The target was a NUDIX hydrolase from Microbacteriaceae, a member of a family that typically cleaves nucleoside diphosphate derivatives. Its binding site was a set of strands bearing arginines and hydrophobic side chains, together with loops containing prolines, aromatics and acidic residues.

Target sequence: MDADSETLIQRTSNAPWLPPGGTAEVIRRVTPPRPMSLVRVLLRRADTVFCVPRPESGRFDLPTAIASTDDPNGVRAVEDLADRITGTPDGLQFLGAVKNIVVSPADGYVWPTPHAYFGVWTLPTDPIVDGSWLALGSHSELRDRHWYPLVG

The starting design, a helical minibinder of 72 residues: MTKRERLVRVAVEALRRYEGPEAARKLERRILRALRANPDLSDREVFKLIMRILGDFAPEGAGPSEVFAVLR

The two are predicted to dock like this:
Amino acid sequence: MDADSETLIQRTSNAPWLPPGGTAEVIRRVTPPRPMSLVRVLLRRADTVFCVPRPESGRFDLPTAIASTDDPNGVRAVEDLADRITGTPDGLQFLGAVKNIVVSPADGYVWPTPHAYFGVWTLPTDPIVDGSWLALGSHSELRDRHWYPLVG
Amino acid sequence: MTKRERLVRVAVEALRRYEGPEAARKLERRILRALRANPDLSDREVFKLIMRILGDFAPEGAGPSEVFAVLR
Repeated sequence: MDADSETLIQRTSNAPWLPPGGTAEVIRRVTPPRPMSLVRVLLRRADTVFCVPRPESGRFDLPTAIASTDDPNGVRAVEDLADRITGTPDGLQFLGAVKNIVVSPADGYVWPTPHAYFGVWTLPTDPIVDGSWLALGSHSELRDRHWYPLVG
Repeated sequence: MTKRERLVRVAVEALRRYEGPEAARKLERRILRALRANPDLSDREVFKLIMRILGDFAPEGAGPSEVFAVLR
């Protein structure tokens, strides 16, 4: 069995949040794919997950960081993020990603083509920063986050 | 209305559907501030600026199809 194969969780063809013809997928993998554009850490406590407000909108999301192009799997970015959120990168495990499929470069689309990944890692450690523990489940305010199918 | 006015309106409304009315108002303020700071941009350059700012609000959704349609 190929440990690096992608398992498709959800696909949205012609996603309205992507350039024309773009497809969004949610995938699971054992190891983080490239090119990684953004990383998130998932801290879970029973049926809740640790969230912080997005800087621009104020909406709650998992803690995030941008992965630079010299960090193509996002491992440095997620280790730095984990250290900032919990004080340690120990115990990070890759869970899966949102995958954008935009076949051709498009002016105004800032992410790599044909693929860009927005990865999620699990982390067993408690946070050392302020935030909120938000419920999962059918009435969760997190239900419309692109990564949500990974926790369902 | 002008093409650049349509670009702003469509981008703000796309974000409103996804991130709600408060995020959309913040996006609009940030776009309009950026346009005031850059008065000599072409319509194409305005489009690129709007799309970049949109990415700060919705990283995975940084390319709403309907904004591209205004450019045509």

All structures and binding outcomes here were computed, with no experimental measurements behind them.

## Mutant 1: position 62

The replacement p.Ala62Val yielded a binder predicted to grip the target far more firmly than the starting design, and it became the running best. In the binder's loop before helix 4, alanine had grazed target Trp17, Gly108, Tyr109 and Trp111, whereas valine grazed only Trp17. Elsewhere, binder Glu19 switched its salt bridge from target Arg59 to Arg145. The local contacts did not explain so large a gain, though a branched side chain may have restricted the loop's motion.

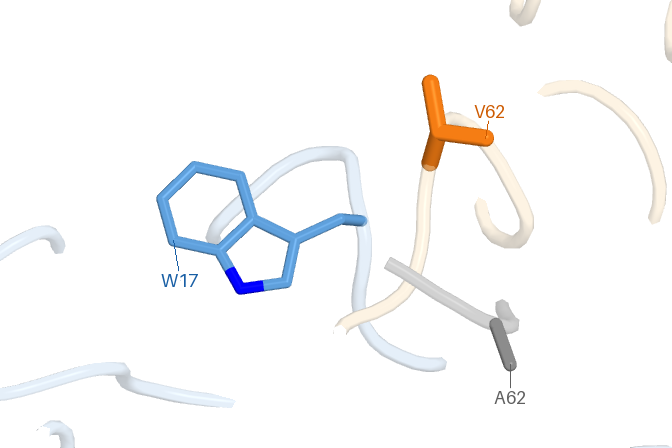
The p.Ala62Val replacement beside target Trp17, with the old side chain gray, the new one orange and target residues blue. Throughout, dashed lines are the polar contacts of just the one model drawn; a bond that most other predictions lack is treated as absent in the text.

## Mutant 2: position 57

With p.Phe57Asn, the binder was predicted to bind far less readily than the running best. Phe57, in helix 3, had rested against target Glu56 and made a backbone hydrogen bond to target Arg54. The mutant could not be placed reliably on the target and was dropped. A small polar amide may have been a poor substitute for the ring's packing surface.

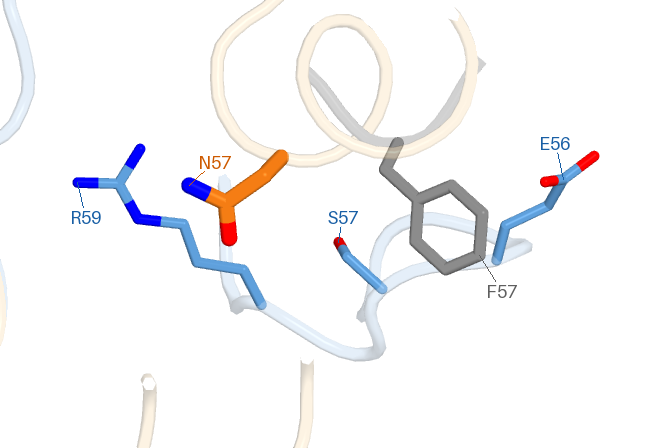
The p.Phe57Asn replacement with target Glu56, Ser57 and Arg59.

## Mutant 3: position 57

The computed outcome for p.Phe57Tyr, against the running best, was a large loss, so phenylalanine stayed. Tyrosine kept the ring that had lain against target Glu56 and added only a hydroxyl, yet again no dependable binding mode emerged. An aromatic ring alone was evidently insufficient in this background, and there were no trustworthy contacts to show why.

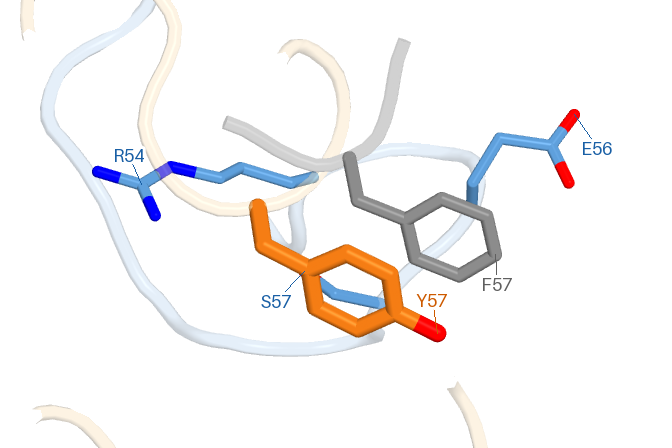
The p.Phe57Tyr replacement with target Arg54, Glu56 and Ser57.

## Mutant 4: positions 18, 57 and 64

Together, p.Tyr18Gln, p.Phe57Tyr and p.Pro64Tyr gave a firmer predicted grip than the running best, and all were carried forward. In helix 4, binder Pro64 had touched target Trp17 and Leu18. Tyrosine extended that packing to Pro19, Pro20, Asp107 and Gly108 and hydrogen-bonded to the Asp107 backbone, while its own main chain paired with that of target Pro16. In helix 1, binder Gln18 gave up the old ring's contact with target His146, and binder Tyr57 kept phenylalanine's contacts.

Position 64 looked the likeliest source of the gain, although this mutant did not isolate it. Notably, the tyrosine that had failed alone at position 57 was tolerated in this company.

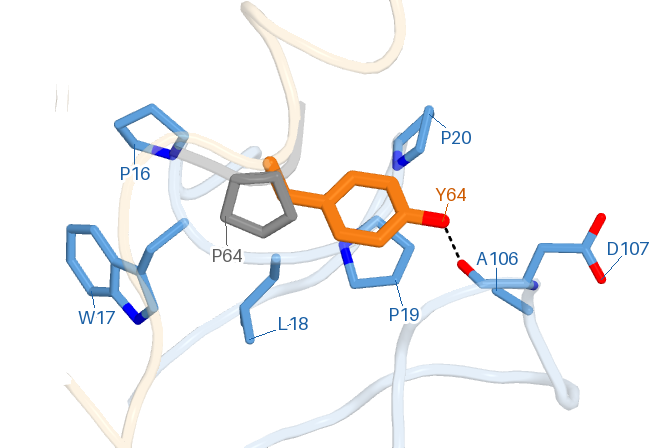
The p.Pro64Tyr replacement with target Pro16 through Pro20, Ala106 and Asp107.

## Mutant 5: position 64

Carrying p.Tyr64Phe, the binder was expected to bind much less readily, and it was set aside. Phenylalanine still lay along target Trp17 through Pro20 and even reached Tyr109, but it lost both the packing against target Asp107 and the hydrogen bond to that residue's backbone. Since only a hydroxyl had been removed, that group probably anchored the ring between the target's loops.

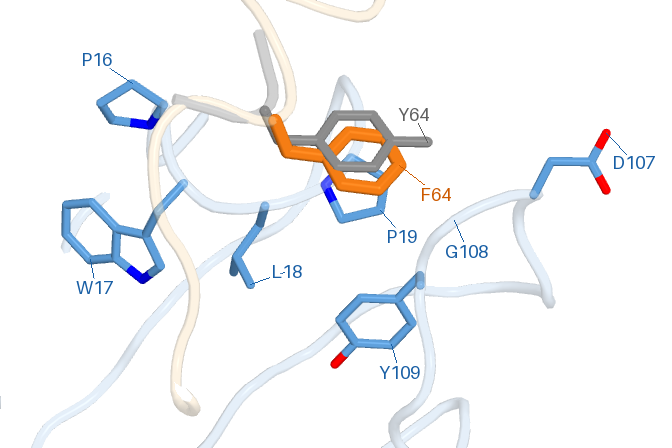
The p.Tyr64Phe replacement with target Pro16 through Pro19 and Asp107 through Tyr109.

## Mutant 6: positions 47, 59, 60 and 68

For p.Phe47Tyr, p.Pro59Gln, p.Glu60Arg and p.Phe68Met, the predicted outcome was a heavy loss, leaving the running best unchanged. No credible complex was obtained. In the binder's loop, Pro59 had sat against target Leu38, and Glu60 had formed salt bridges with target Arg40 and Arg54. The phenylalanines at 47 and 68 had touched target Asp107 and Pro20, respectively. Reversing a charge beside arginines was the obvious suspect, but any of the replacements could have contributed.

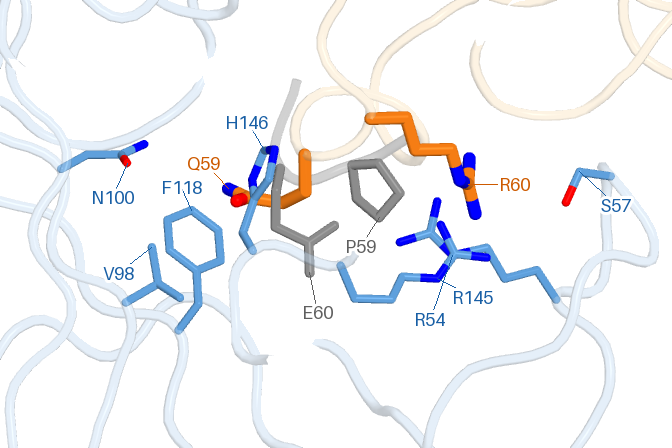
The p.Glu60Arg and p.Pro59Gln replacements with target residues including Arg54, Val98, Phe118 and His146.

## Mutant 7: position 56

The replacement p.Asp56Asn produced a binder modelled to hold the target far less firmly than the running best, and it was not kept. In helix 3, aspartate had only skimmed target Glu56, whereas the neutral amide settled against it. Removing a charge near another acid might have seemed helpful, and the local contacts did not account for the penalty. Farther off, binder Glu19 lost its salt bridge to target Arg145.

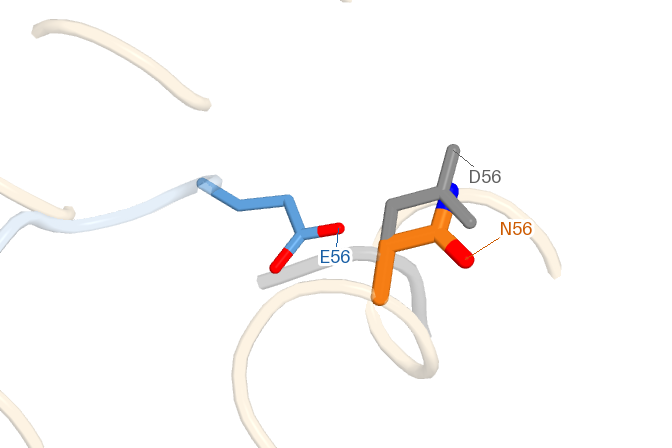
The p.Asp56Asn replacement beside target Glu56.

## Mutant 8: position 56

With p.Asp56Ala, the binder was likewise predicted to bind far less readily, so aspartate remained. Alanine also leaned on target Glu56, and the bridge from binder Glu19 to target Arg145 again disappeared. The failure of both a similarly shaped amide and a small methyl suggested that the carboxylate itself mattered, perhaps through attraction to the site's arginines.

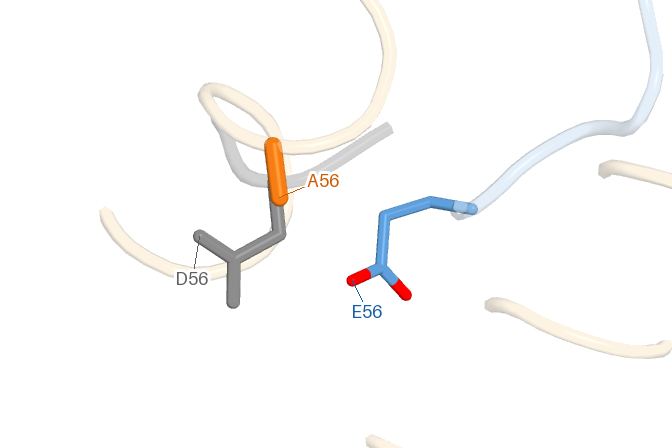
The p.Asp56Ala replacement beside target Glu56.

## Mutant 9: position 23

The predicted outcome for p.Ala23Tyr was a gain over the running best, and the replacement was adopted. From helix 2, alanine had touched target Ser57, while tyrosine lay against target Arg59. Aromatic rings pair well with arginine, which may have supplied the benefit. Neighbouring contacts shifted too: binder Asp56 gained backbone hydrogen bonds to target Arg54 and Ser57, and the backbone bond of binder Tyr57 moved from target Arg54 to Arg59.

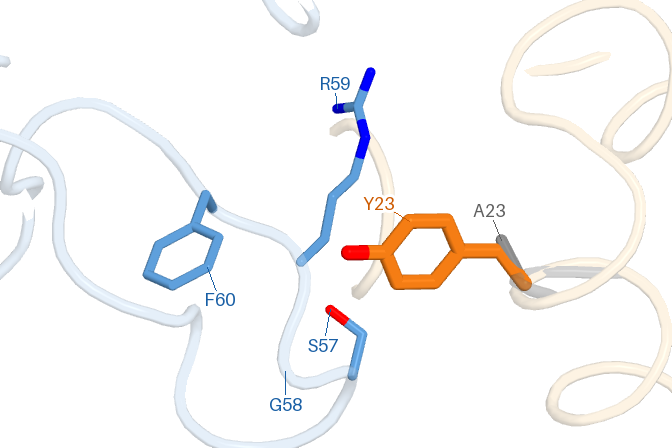
The p.Ala23Tyr replacement with target Ser57, Gly58, Arg59 and Phe60.

## Mutant 10: position 64

Introducing p.Tyr64Thr gave a much weaker computed grip than the running best, and tyrosine was retained. Threonine preserved the main-chain bond to target Pro16 and added a bond to the Trp17 backbone, but it no longer reached target Pro20 or Asp107 through Tyr109. It was apparently too short to span both loops, and new polar contacts at binder Asp56 did not compensate.

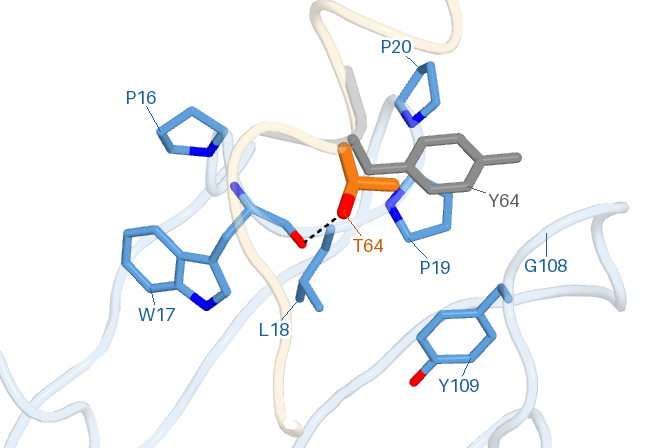
The p.Tyr64Thr replacement with target Pro16 through Pro20, Gly108 and Tyr109.

## Mutant 11: positions 18, 19, 48 and 68

Bearing p.Gln18Arg, p.Glu19Ala, p.Lys48Arg and p.Phe68Tyr, the binder was predicted to bind more readily and became the running best. Where glutamine had merely brushed target Asp144 and His146, Arg18 packed against both and hydrogen-bonded to the Asp144 backbone. In helix 3, binder Arg48 made a salt bridge to target Asp107 that lysine had not. Binder Ala19 still touched target Arg59 but gave up glutamate's bridges to Arg59 and Arg145, and binder Tyr68 stayed on target Pro20.

Binder Asp56 also acquired a salt bridge to target Arg54. The new arginines plausibly suited the acidic residues in the target's loops, though the credit belonged to the whole set.

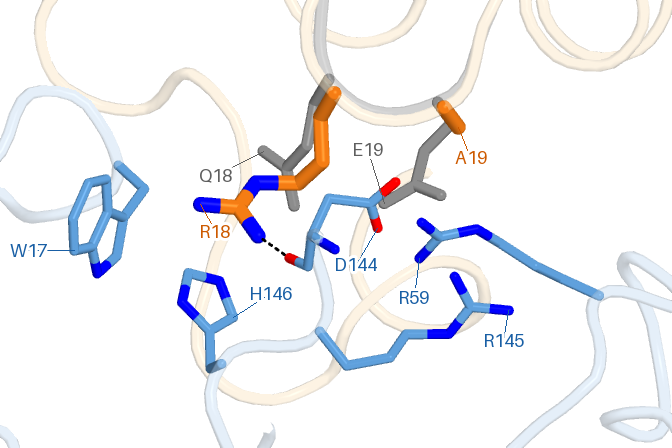
The p.Gln18Arg and p.Glu19Ala replacements with target Trp17, Arg59 and Asp144 through His146.

## Mutant 12: positions 18, 48, 57 and 64

The modelled result of p.Arg18Tyr, p.Arg48Lys, p.Tyr57Phe and p.Tyr64Pro, all returns to starting residues, was a large loss against the running best, and none was kept. Binder Tyr18 left target Asp144 and His146 for Pro16, and binder Lys48 found no lasting partner. Binder Pro64 only grazed target Pro16 and Trp17, while binder Phe57 kept its backbone bond to target Arg59. Losing the tyrosine at 64 fitted the earlier penalties there, but its share could not be separated.

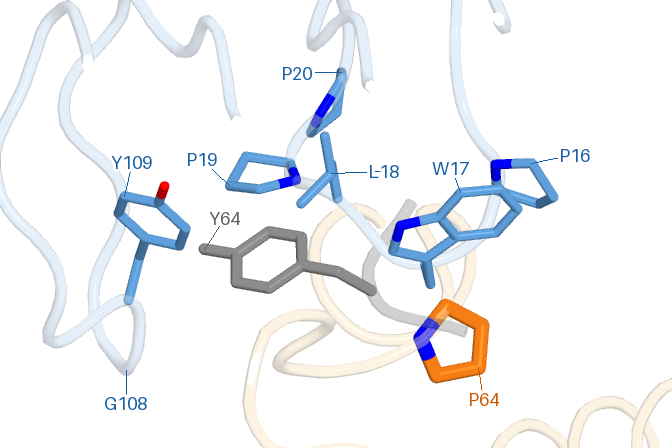
The p.Tyr64Pro replacement with target Pro16 through Pro20, Gly108 and Tyr109.

## Mutant 13: position 30

The replacement p.Arg30Ser yielded a binder expected to grip about as firmly as the running best, which stayed in place. Arginine, in helix 2, had formed a salt bridge with target Glu56, whereas serine made no persistent contact. The bridge may have been worth little, as is common where water competes for the charges, or new packing of binder Lys26 against target Ser57 may have offset its loss.

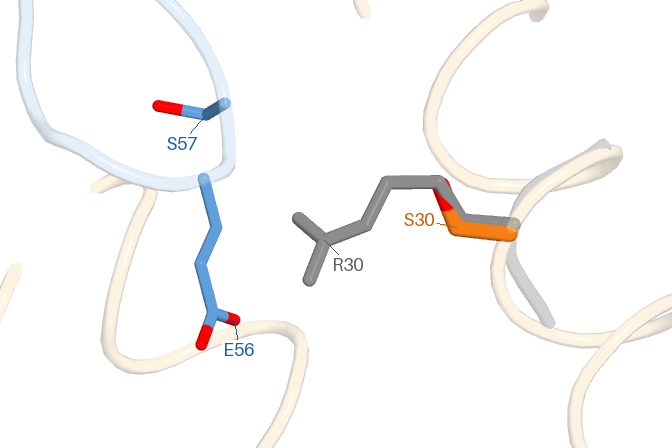
The p.Arg30Ser replacement with target Glu56 and Ser57.

## Mutant 14: position 18

With p.Arg18Asn, the binder was predicted to bind less readily, so arginine stayed. Asparagine scarcely reached target Asp144, losing the hydrogen bond to its backbone and the packing against His146. This single replacement supported a contribution from binder Arg18 itself, probably through its length, its positive charge or both.

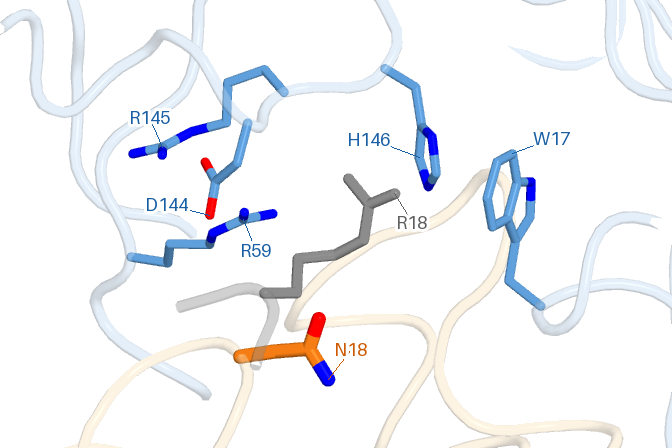
The p.Arg18Asn replacement with target Trp17, Arg59 and Asp144 through His146.

## Mutant 15: positions 18, 19 and 63

For p.Arg18Trp, p.Ala19Asn and p.Gly63Lys, the computed outcome was a steep loss relative to the running best, and the set was discarded. Binder Arg18 had engaged target Asp144 and His146, binder Ala19 had touched target Arg59, and Gly63 in the binder's loop had lain lightly against target Pro16 and Trp17. Added bulk or the loss of glycine's backbone freedom might have interfered, but the mutant's position on the target was too uncertain to tell.

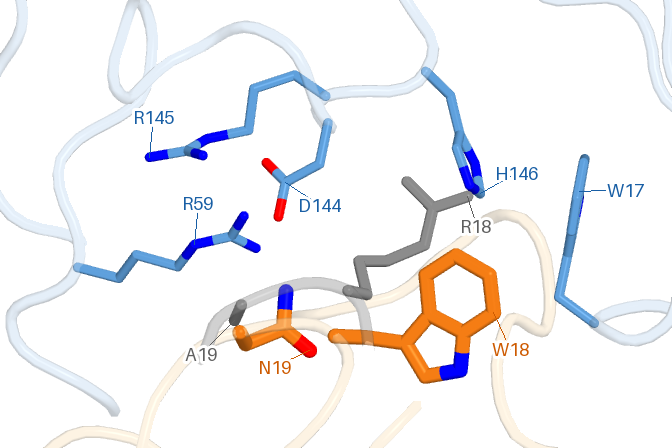
The p.Arg18Trp and p.Ala19Asn replacements with target Trp17, Arg59 and Asp144 through His146.

## Mutant 16: positions 18, 51 and 59

Combining p.Arg18Tyr, p.Met51Phe and p.Pro59Arg gave a far looser predicted grip than the running best, and the mutant was dropped without a convincing bound structure. Binder Met51, in helix 3, had hardly touched target Gly108, but binder Pro59 had nestled against target Leu38 and Arg54 with a backbone bond to Trp111. An arginine there could have brought crowding and charge repulsion, although the simultaneous loss of binder Arg18 and the new ring at 51 left the cause open.

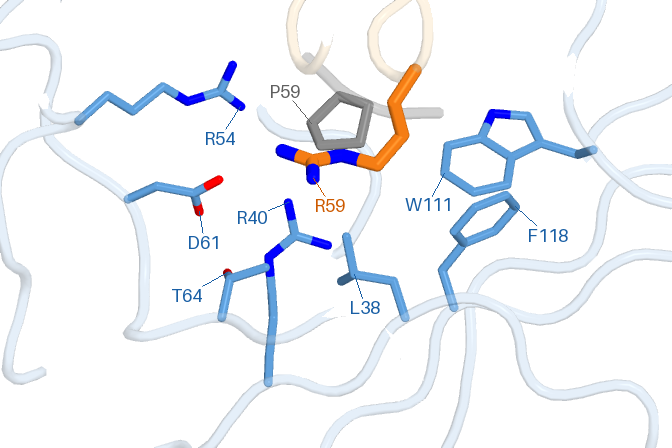
The p.Pro59Arg replacement with target residues including Leu38, Arg40, Arg54 and Trp111.

## Mutant 17: position 23

Carrying p.Tyr23Trp, the binder was predicted to bind about as before, and tyrosine was kept. Tryptophan lost tyrosine's hydrogen bond to the backbone of target Gly58 but packed against both Gly58 and Arg59. An aromatic face beside target Arg59 therefore seemed to matter more than the particular ring.

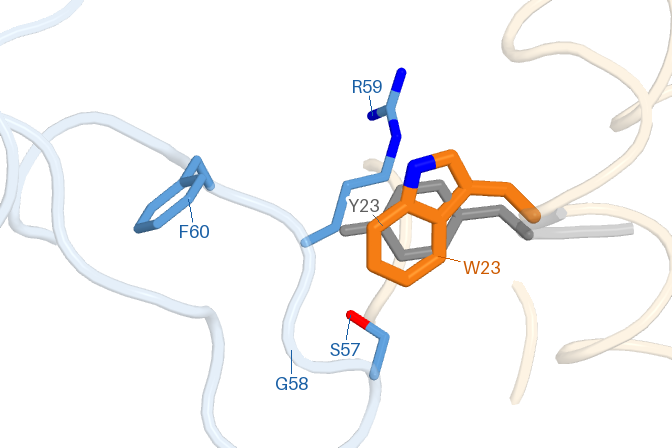
The p.Tyr23Trp replacement with target Ser57, Gly58, Arg59 and Phe60.

## The overall best design

Mutant 11 was the overall best, with a confidently modelled interface and far stronger predicted binding than the start. Relative to the starting design, it carried p.Tyr18Arg, p.Glu19Ala, p.Ala23Tyr, p.Lys48Arg, p.Phe57Tyr, p.Ala62Val, p.Pro64Tyr and p.Phe68Tyr.

Final sequence: MTKRERLVRVAVEALRRRAGPEYARKLERRILRALRANPDLSDREVFRLIMRILGDYAPEGVGYSEVYAVLR

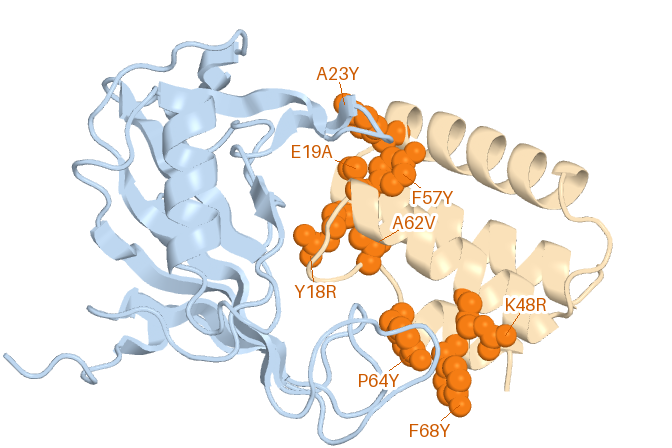
The final complex, with the target pale blue, the binder pale orange and side chains that differ from the start as orange spheres.

## What the predictions favored

The predictions favored a tyrosine at binder position 64, spanning the target's Leu18 to Pro20 and Asp107 to Tyr109 segments and bonding to the Asp107 backbone. Neither a bare ring nor a short hydroxyl-bearing side chain could stand in. They also favored valine at 62, for unclear reasons, aspartate at 56 near target Arg54, tyrosine or tryptophan at 23 against target Arg59, and arginine at 18 reaching target Asp144 and His146.

Other features had less direct support. Binder Pro59 and Glu60 met the target's strands, proline against Leu38 and glutamate paired with Arg40, but were changed only alongside other residues. Binder Arg44 and Arg48 bridged to target Asp107, and binder Ser65 paired with the backbones of target Pro16 and Leu18, though none was tested alone. The salt bridge from binder Arg30 appeared dispensable.

On the binder, the predictions argued against neutralizing Asp56, shortening Arg18, trimming Tyr64 and, more tentatively, placing positive charge at 59 or 60 near the target's arginines. Position 57 was best kept aromatic, but tyrosine there was tolerated only alongside other replacements, so even a conservative change had to be judged in its own background.